# Substitutions in a minibinder directed at a Gloeothece phycobilisome protein

The target was a phycobilisome protein from Gloeothece.

Target sequence: MLTQLSNLGLETDGRYASATELQFLKDYLETTEMRIKGYKKIRDQESEILNQLDEYKHNWKEDACHIGERDITERTHYDMIMHLRHSAASMLIGDLDRIREGMLIWFQTIARSFGFQKQAGITFYLLQDVIKLYMTPEEVDLILPTIQLCQVVVGS

Starting minibinder sequence: SDEYKELADLLIEVFKDYGKILKYIIGRLAMLLRELDEEDKKGGKDDKENKELKKNLKKILEIAKKFAKVRRKRLAKDLAKFLKVIAKADDD

Co-folded model of the target and the binder:
Amino acid sequence: MLTQLSNLGLETDGRYASATELQFLKDYLETTEMRIKGYKKIRDQESEILNQLDEYKHNWKEDACHIGERDITERTHYDMIMHLRHSAASMLIGDLDRIREGMLIWFQTIARSFGFQKQAGITFYLLQDVIKLYMTPEEVDLILPTIQLCQVVVGS
Amino acid sequence: SDEYKELADLLIEVFKDYGKILKYIIGRLAMLLRELDEEDKKGGKDDKENKELKKNLKKILEIAKKFAKVRRKRLAKDLAKFLKVIAKADDD
């Protein structure tokens, strides 16, 4: 939404926007109620979602909780708080560019430098299943592209 | 409507959280620099690559700090514009 509104403002300087140029706004407004419900579910259940994710990670066939002997569970838990909050915000606004530019590029550098990109990939992969326990299929469809972007950018 | 008013209130929450996220990212980059400094104390003297990496990470940290200032101001402007658009839709 924010990128699309900025681009529309640049392209329509000195004229009215057409109905076709405004279609993205109409499409967004039809999903507003669902985005609000989904955002509040994530915000209000943040601790439950992240605790369930930690359980999924511990039961996963590959170790996502260590770099060698180093236990990264606590630090990556705080990293995941920030990713979950920004992912919910991205879904609420309908704008993937803000999370990519504002967060994911920086966390890609952090993950590669600390050497936890594999563990992050597993974590974001599992998060896609965990959120299905807390959200309707329609709400999941709104946030899933954002979580998949996190997995691709930070986990590679 | 009450739905659009609730959206506006949630966007205020999003803006406040954005500042916390930016501070957190800066803190994580600073931790990386501290870890490299600790490695220098262990690794001795032959660290041309490590010195270059630290120089580059110092540049990245300064860019991130400037980015955080600019992006917070830009997000405030962008959300204000978005709220005006939502308010117009609500008036209908």

All structures and effects on binding described here were computed predictions rather than measurements.

Trial 1. The binder with E3T+L7Y+I21T was predicted to be a far weaker hit than the parent sequence, here the starting design. In the binder's first helix, T3 lost most of the glutamate's contact with target T32 and E33, while Y7 kept the leucine's partners and added hydrogen bonds to target Y28 and the L92 backbone. Binder T21 stayed against target M82, H86 and M103, now hydrogen bonding to H86. Extra bulk at position 7 or reduced nonpolar surface at 21 may have outweighed the new bonds, and the variant was discarded.

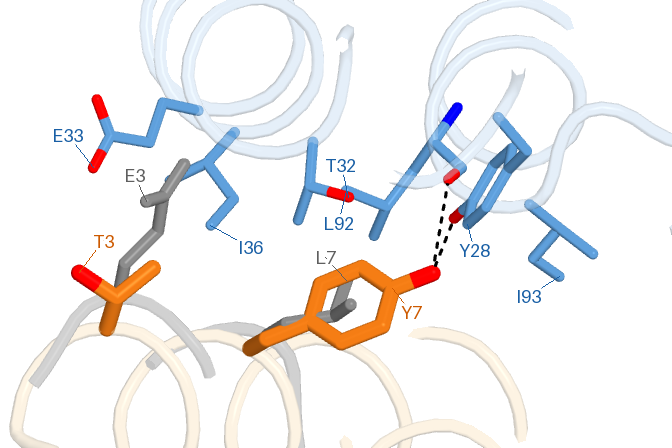
L7Y+E3T near target Y28, T32, E33 and L92, with old side chains in gray, new ones in orange and target residues in blue. These views use one predicted model apiece and draw its polar contacts as dashes; the text counts only contacts that most of the models share.

Trial 2. With Y18N+I25L, predicted binding suffered, and the starting design was retained. Binder Y18, midway along the first helix, had rested against target H86, whereas the shorter asparagine only grazed H86 and R98. Binder L25 met target W106 and F107 just as isoleucine had, which made the loss of the aromatic ring the likelier cause.

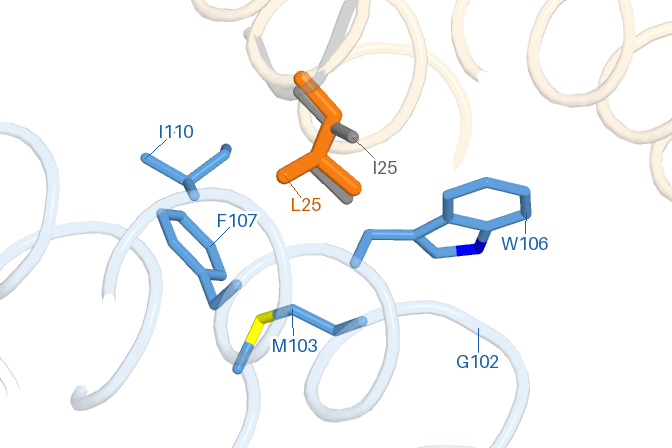
I25L beside target M103, W106 and F107.

Trial 3. Introduced into this binder, Y24F+A64L was an improvement for predicted binding. Removing the hydroxyl at binder position 24 eliminated the hydrogen bonds to target D79, but the ring remained against target Y78, M82 and F107. In the second helix, L64 offered target W106 a larger nonpolar side chain than alanine had. Both changes plausibly suited these hydrophobic surroundings, although their contributions were not separated. The variant became the parent sequence.

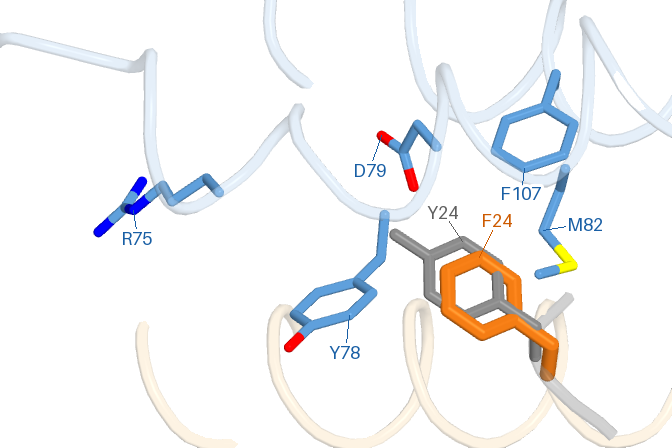
Y24F among target Y78, D79, M82 and F107.

Trial 4. The E3V+L29Y+D78Q variant was expected to bind more weakly than the parent sequence and was not kept. Binder V3 still touched target T32 and E33, but without hydrogen bonds. Y29 reached target W106, T109 and I110, where leucine had only brushed I110. In the second helix, Q78 stayed beside target L2 but gave up the salt bridge to target R98. Depriving that arginine of its acidic partner may have been costly, as may the accompanying loss of contact between binder Y18 and target H86 and A89.

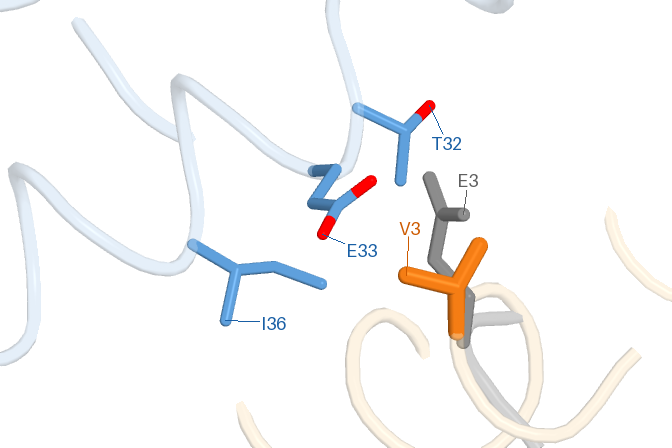
E3V next to target T32, E33 and I36.

Trial 5. I21V+L29Y made the binder, as modelled, bind the target far worse, so the parent sequence stood. Binder I21 had lain against target M82, H86 and M103, and L29 had marginal contact with target I110. The variant could not be placed reliably on the target, leaving no new contacts to explain the result. A shorter side chain at position 21 may have filled its site poorly.

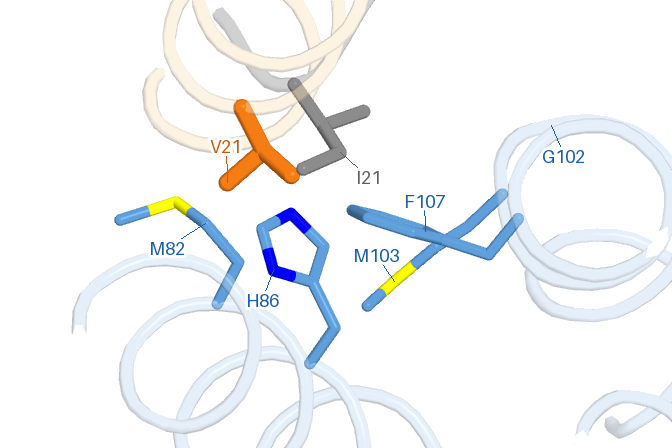
I21V laid onto the parent's pose, near target M82, H86 and M103.

Trial 6. The binder with D17I+Y18N+I21V was a weaker predicted hit than the parent sequence and was set aside. Binder position 17 exchanged a backbone hydrogen bond with target H86 for contact with target R85, and V21 kept the isoleucine's partners. Binder Y18 had spanned target H86, A89 and I93 and bonded to the S90 backbone, but N18 engaged only H86. As in trial 2, asparagine appeared too small to replace the ring.

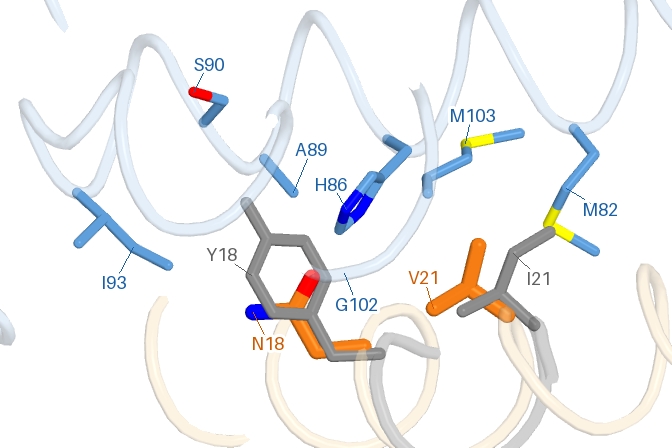
Y18N+I21V facing target M82, H86, A89, I93 and M103.

Trial 7. In the case of E13G+L22F+L29Y, computed binding suffered severely, and none of these first-helix substitutions was kept. G13 forfeited the glutamate's salt bridge to target R43 and hydrogen bond to target Y39. F22 made fuller contact with target W106, and Y29 lay among target R75, D79, I110, F114 and F116. The added aromatic contacts may have failed to offset the lost polar ones, and glycine also tends to destabilize helices.

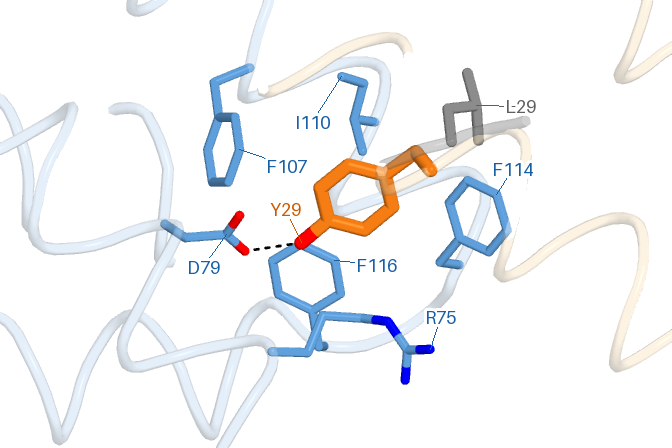
L29Y near target R75, D79, I110 and F114, with the old binder laid onto the new pose.

Trial 8. Introduced together, D17I+R71D+D78Q improved predicted binding. Binder I17 again leaned on target R85. In the second helix, Q78 lost its salt bridge to target R98, but D71, replacing an arginine that had touched target G102, formed a new one. Binder Y18 and L75 also gained contact with R98. Comparison with trial 4 suggested that D78Q was acceptable when another acid served this arginine, though no substitution could be credited alone. All three were carried into the new parent sequence.

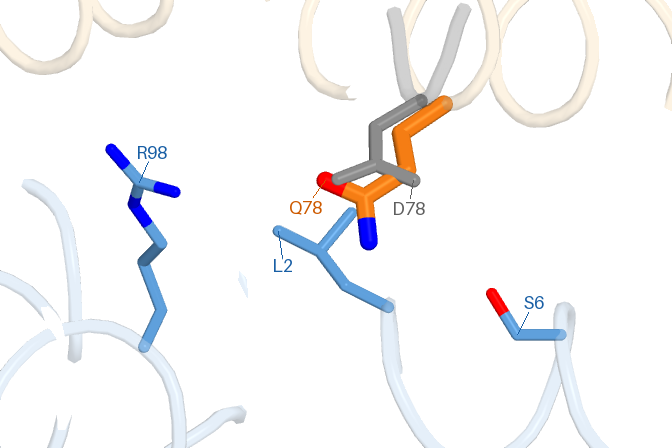
D78Q beside target L2, S6 and R98.

Trial 9. The E3V+Y18N+R28K variant was expected to show weaker binding than the parent sequence and was dropped. Binder V3 retained only its contact with target E33, while K28 preserved the arginine's salt bridge to target D79. N18 formed hydrogen bonds to target R98 but abandoned the tyrosine's contacts with target H86, A89, S90 and I93. This further decline with Y18N pointed to the ring's importance, although other substitutions had accompanied it each time.

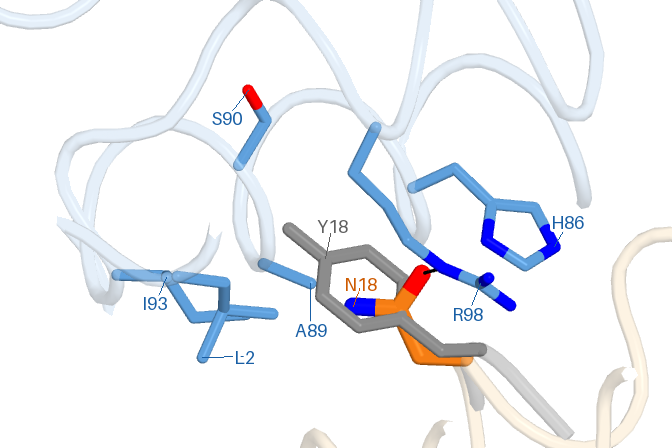
Y18N among target H86, A89, S90, I93 and R98.

Trial 10. K41A+L75I made no appreciable difference to how well the binder was predicted to bind, and the parent sequence was retained. Neither lysine nor alanine at position 41, in the first helix, made a lasting contact with the target. In the second helix, I75 lay against target R98 as leucine had, consistent with a conservative exchange between aliphatic residues of equal size.

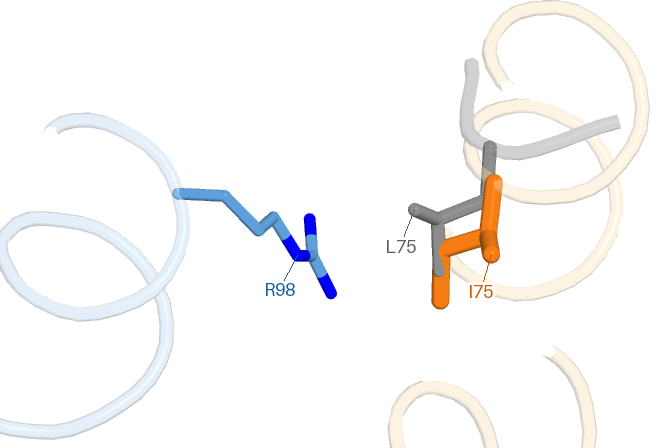
L75I next to target R98.

Trial 11. The binder with R28K+L29Y+F82L was predicted to be a hit comparable to the parent sequence, which it did not replace. Binder K28 maintained the salt bridge to target D79, and Y29 added contacts with target W106 and T109. In the second helix, L82 kept the phenylalanine's contacts with target M1, L2 and L5 but fell short of Y28 and I93. Gains and losses may have cancelled, or each may have been small. L29Y was thus tolerated in at least one setting.

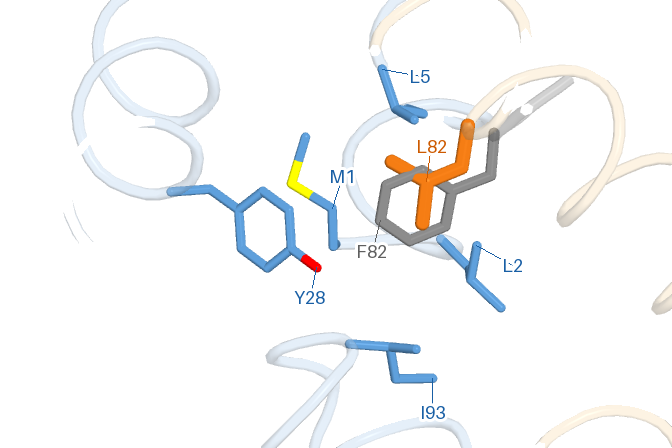
F82L near target M1, L2, L5, Y28 and I93.

Trial 12. With E3V+I63K, modelled binding was essentially unaffected, and neither substitution was adopted. Binder V3 lost the hydrogen bonds to target T32 and E33 but also removed a negative charge close to E33, possibly an even trade. In the second helix, K63 lay along target W106, which isoleucine had scarcely reached. The result suggested that E3V had not been the main liability in trials 4 and 9.

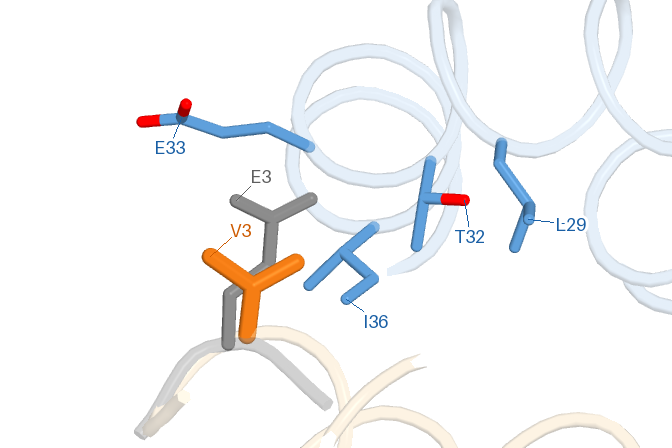
E3V beside target L29, T32, E33 and I36.

Trial 13. Introduced into the parent sequence, F24Y+I25L was neutral for predicted binding and was not carried forward. Binder Y24 recovered its hydrogen bonds to target D79, and L25 added target F107 to the existing contacts with M103 and W106. The hydroxyl seemed to offer little net benefit, perhaps because its bonds only repaid the cost of leaving water. This hinted, without isolating it, that A64L had mattered more than Y24F in trial 3.

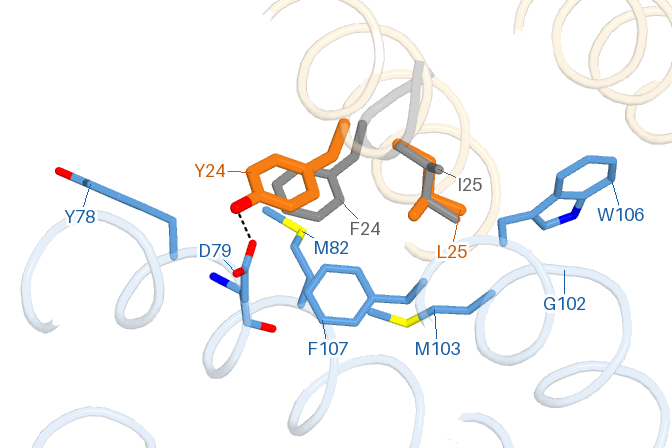
F24Y+I25L facing target D79, M82, M103, W106 and F107.

Trial 14. The E13Y+I60K variant was expected to bind on par with the parent sequence, which remained in place. Binder Y13 only skimmed target Y39 and R43, losing the glutamate's hydrogen bond and salt bridge. In the second helix, position 60 traded contact with target W106 for a hydrogen bond to target T109. Either this compensated or the R43 salt bridge was dispensable, in which case glycine or the added aromatics would better explain trial 7.

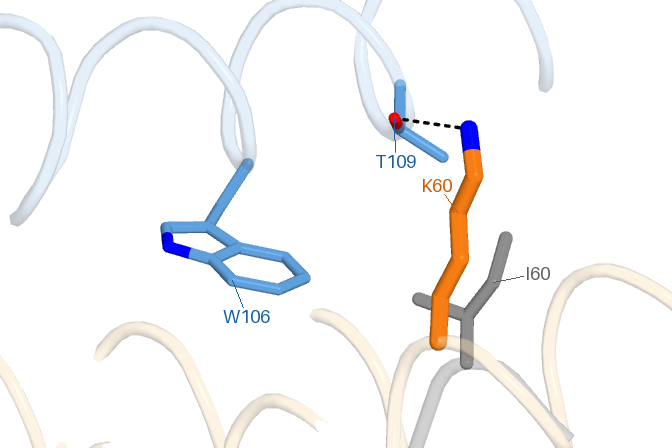
I60K near target W106 and T109.

Trial 15. F15V+Y18S+I25F made the binder bind far worse in the prediction, and the variant was rejected. In the parent's first helix, F15 had no persistent target contact, Y18 engaged target H86, A89, S90, I93 and R98, and I25 met target M103 and W106. No dependable arrangement of the new complex emerged, so the cause remained uncertain. Loss of the tyrosine ring, crowding at position 25 and poorer internal packing at 15 were all possible.

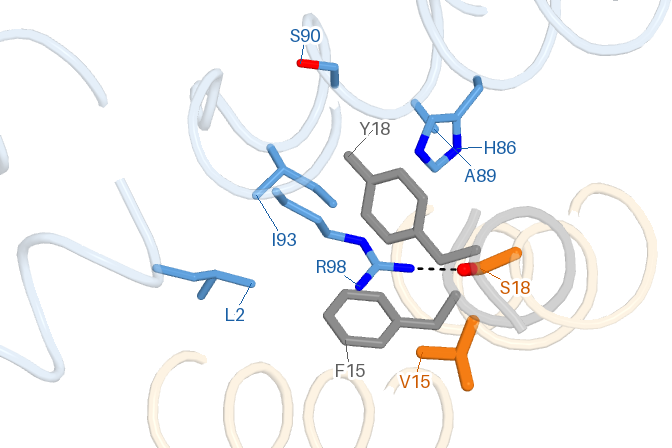
Y18S+F15V with target H86, A89, S90, I93 and R98.

Trial 16. The binder with I21Y+M31D was computed to be a hit comparable to the parent sequence, which was kept. Binder Y21 retained the isoleucine's contacts with target H86 and M103, reached M82 and hydrogen bonded to H83. Further along the first helix, D31 lost the methionine's contact with target R75 and formed no salt bridge in its place. Position 21 apparently had room for a larger residue, whereas every variant with a smaller one had fared worse.

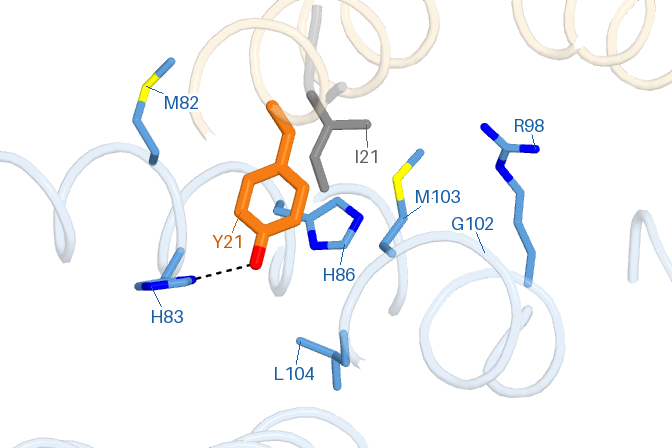
I21Y among target M82, H83, H86 and M103.

The best design overall came from trial 8 and carried D17I+Y24F+A64L+R71D+D78Q. Its interface was modelled with confidence, and it was predicted to bind better than the starting design.

Final sequence: SDEYKELADLLIEVFKIYGKILKFIIGRLAMLLRELDEEDKKGGKDDKENKELKKNLKKILEILKKFAKVDRKRLAKQLAKFLKVIAKADDD

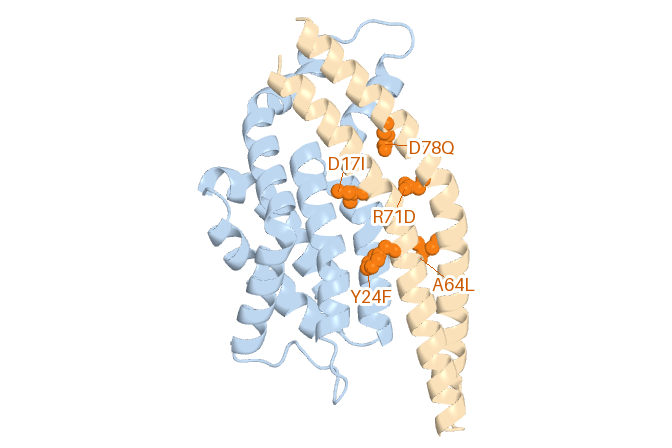
The final complex, with the target in pale blue, the binder in pale orange and side chains that differ from the start as orange spheres.

The predictions favored a largely hydrophobic face spread across both binder helices. In the first, L7, L10 and V14 covered the patch around target I36, Y39 and L92. The best-supported preference was for tyrosine at binder position 18, against target H86, A89 and I93. Nearby, the favored or tolerated residues were isoleucine at 17, isoleucine or tyrosine at 21, an aromatic ring at 24 and an aliphatic side chain at 25. In the second helix, L64 and F67 met target W106, and phenylalanine or leucine at 82 covered the target's N-terminus. Among charged residues, the predictions favored keeping an acid within reach of target R98, supplied by binder D71, and accepted either arginine or lysine at 28 opposite target D79.

The predictions disfavored variants with small polar residues at binder position 18, shortened side chains at 21 or glycine at 13, as well as removal of the R98 salt bridge without a replacement. Additional hydrogen bonds or aromatic contacts did not reliably improve predicted binding. Because every trial combined substitutions, these preferences remained inferences about individual positions.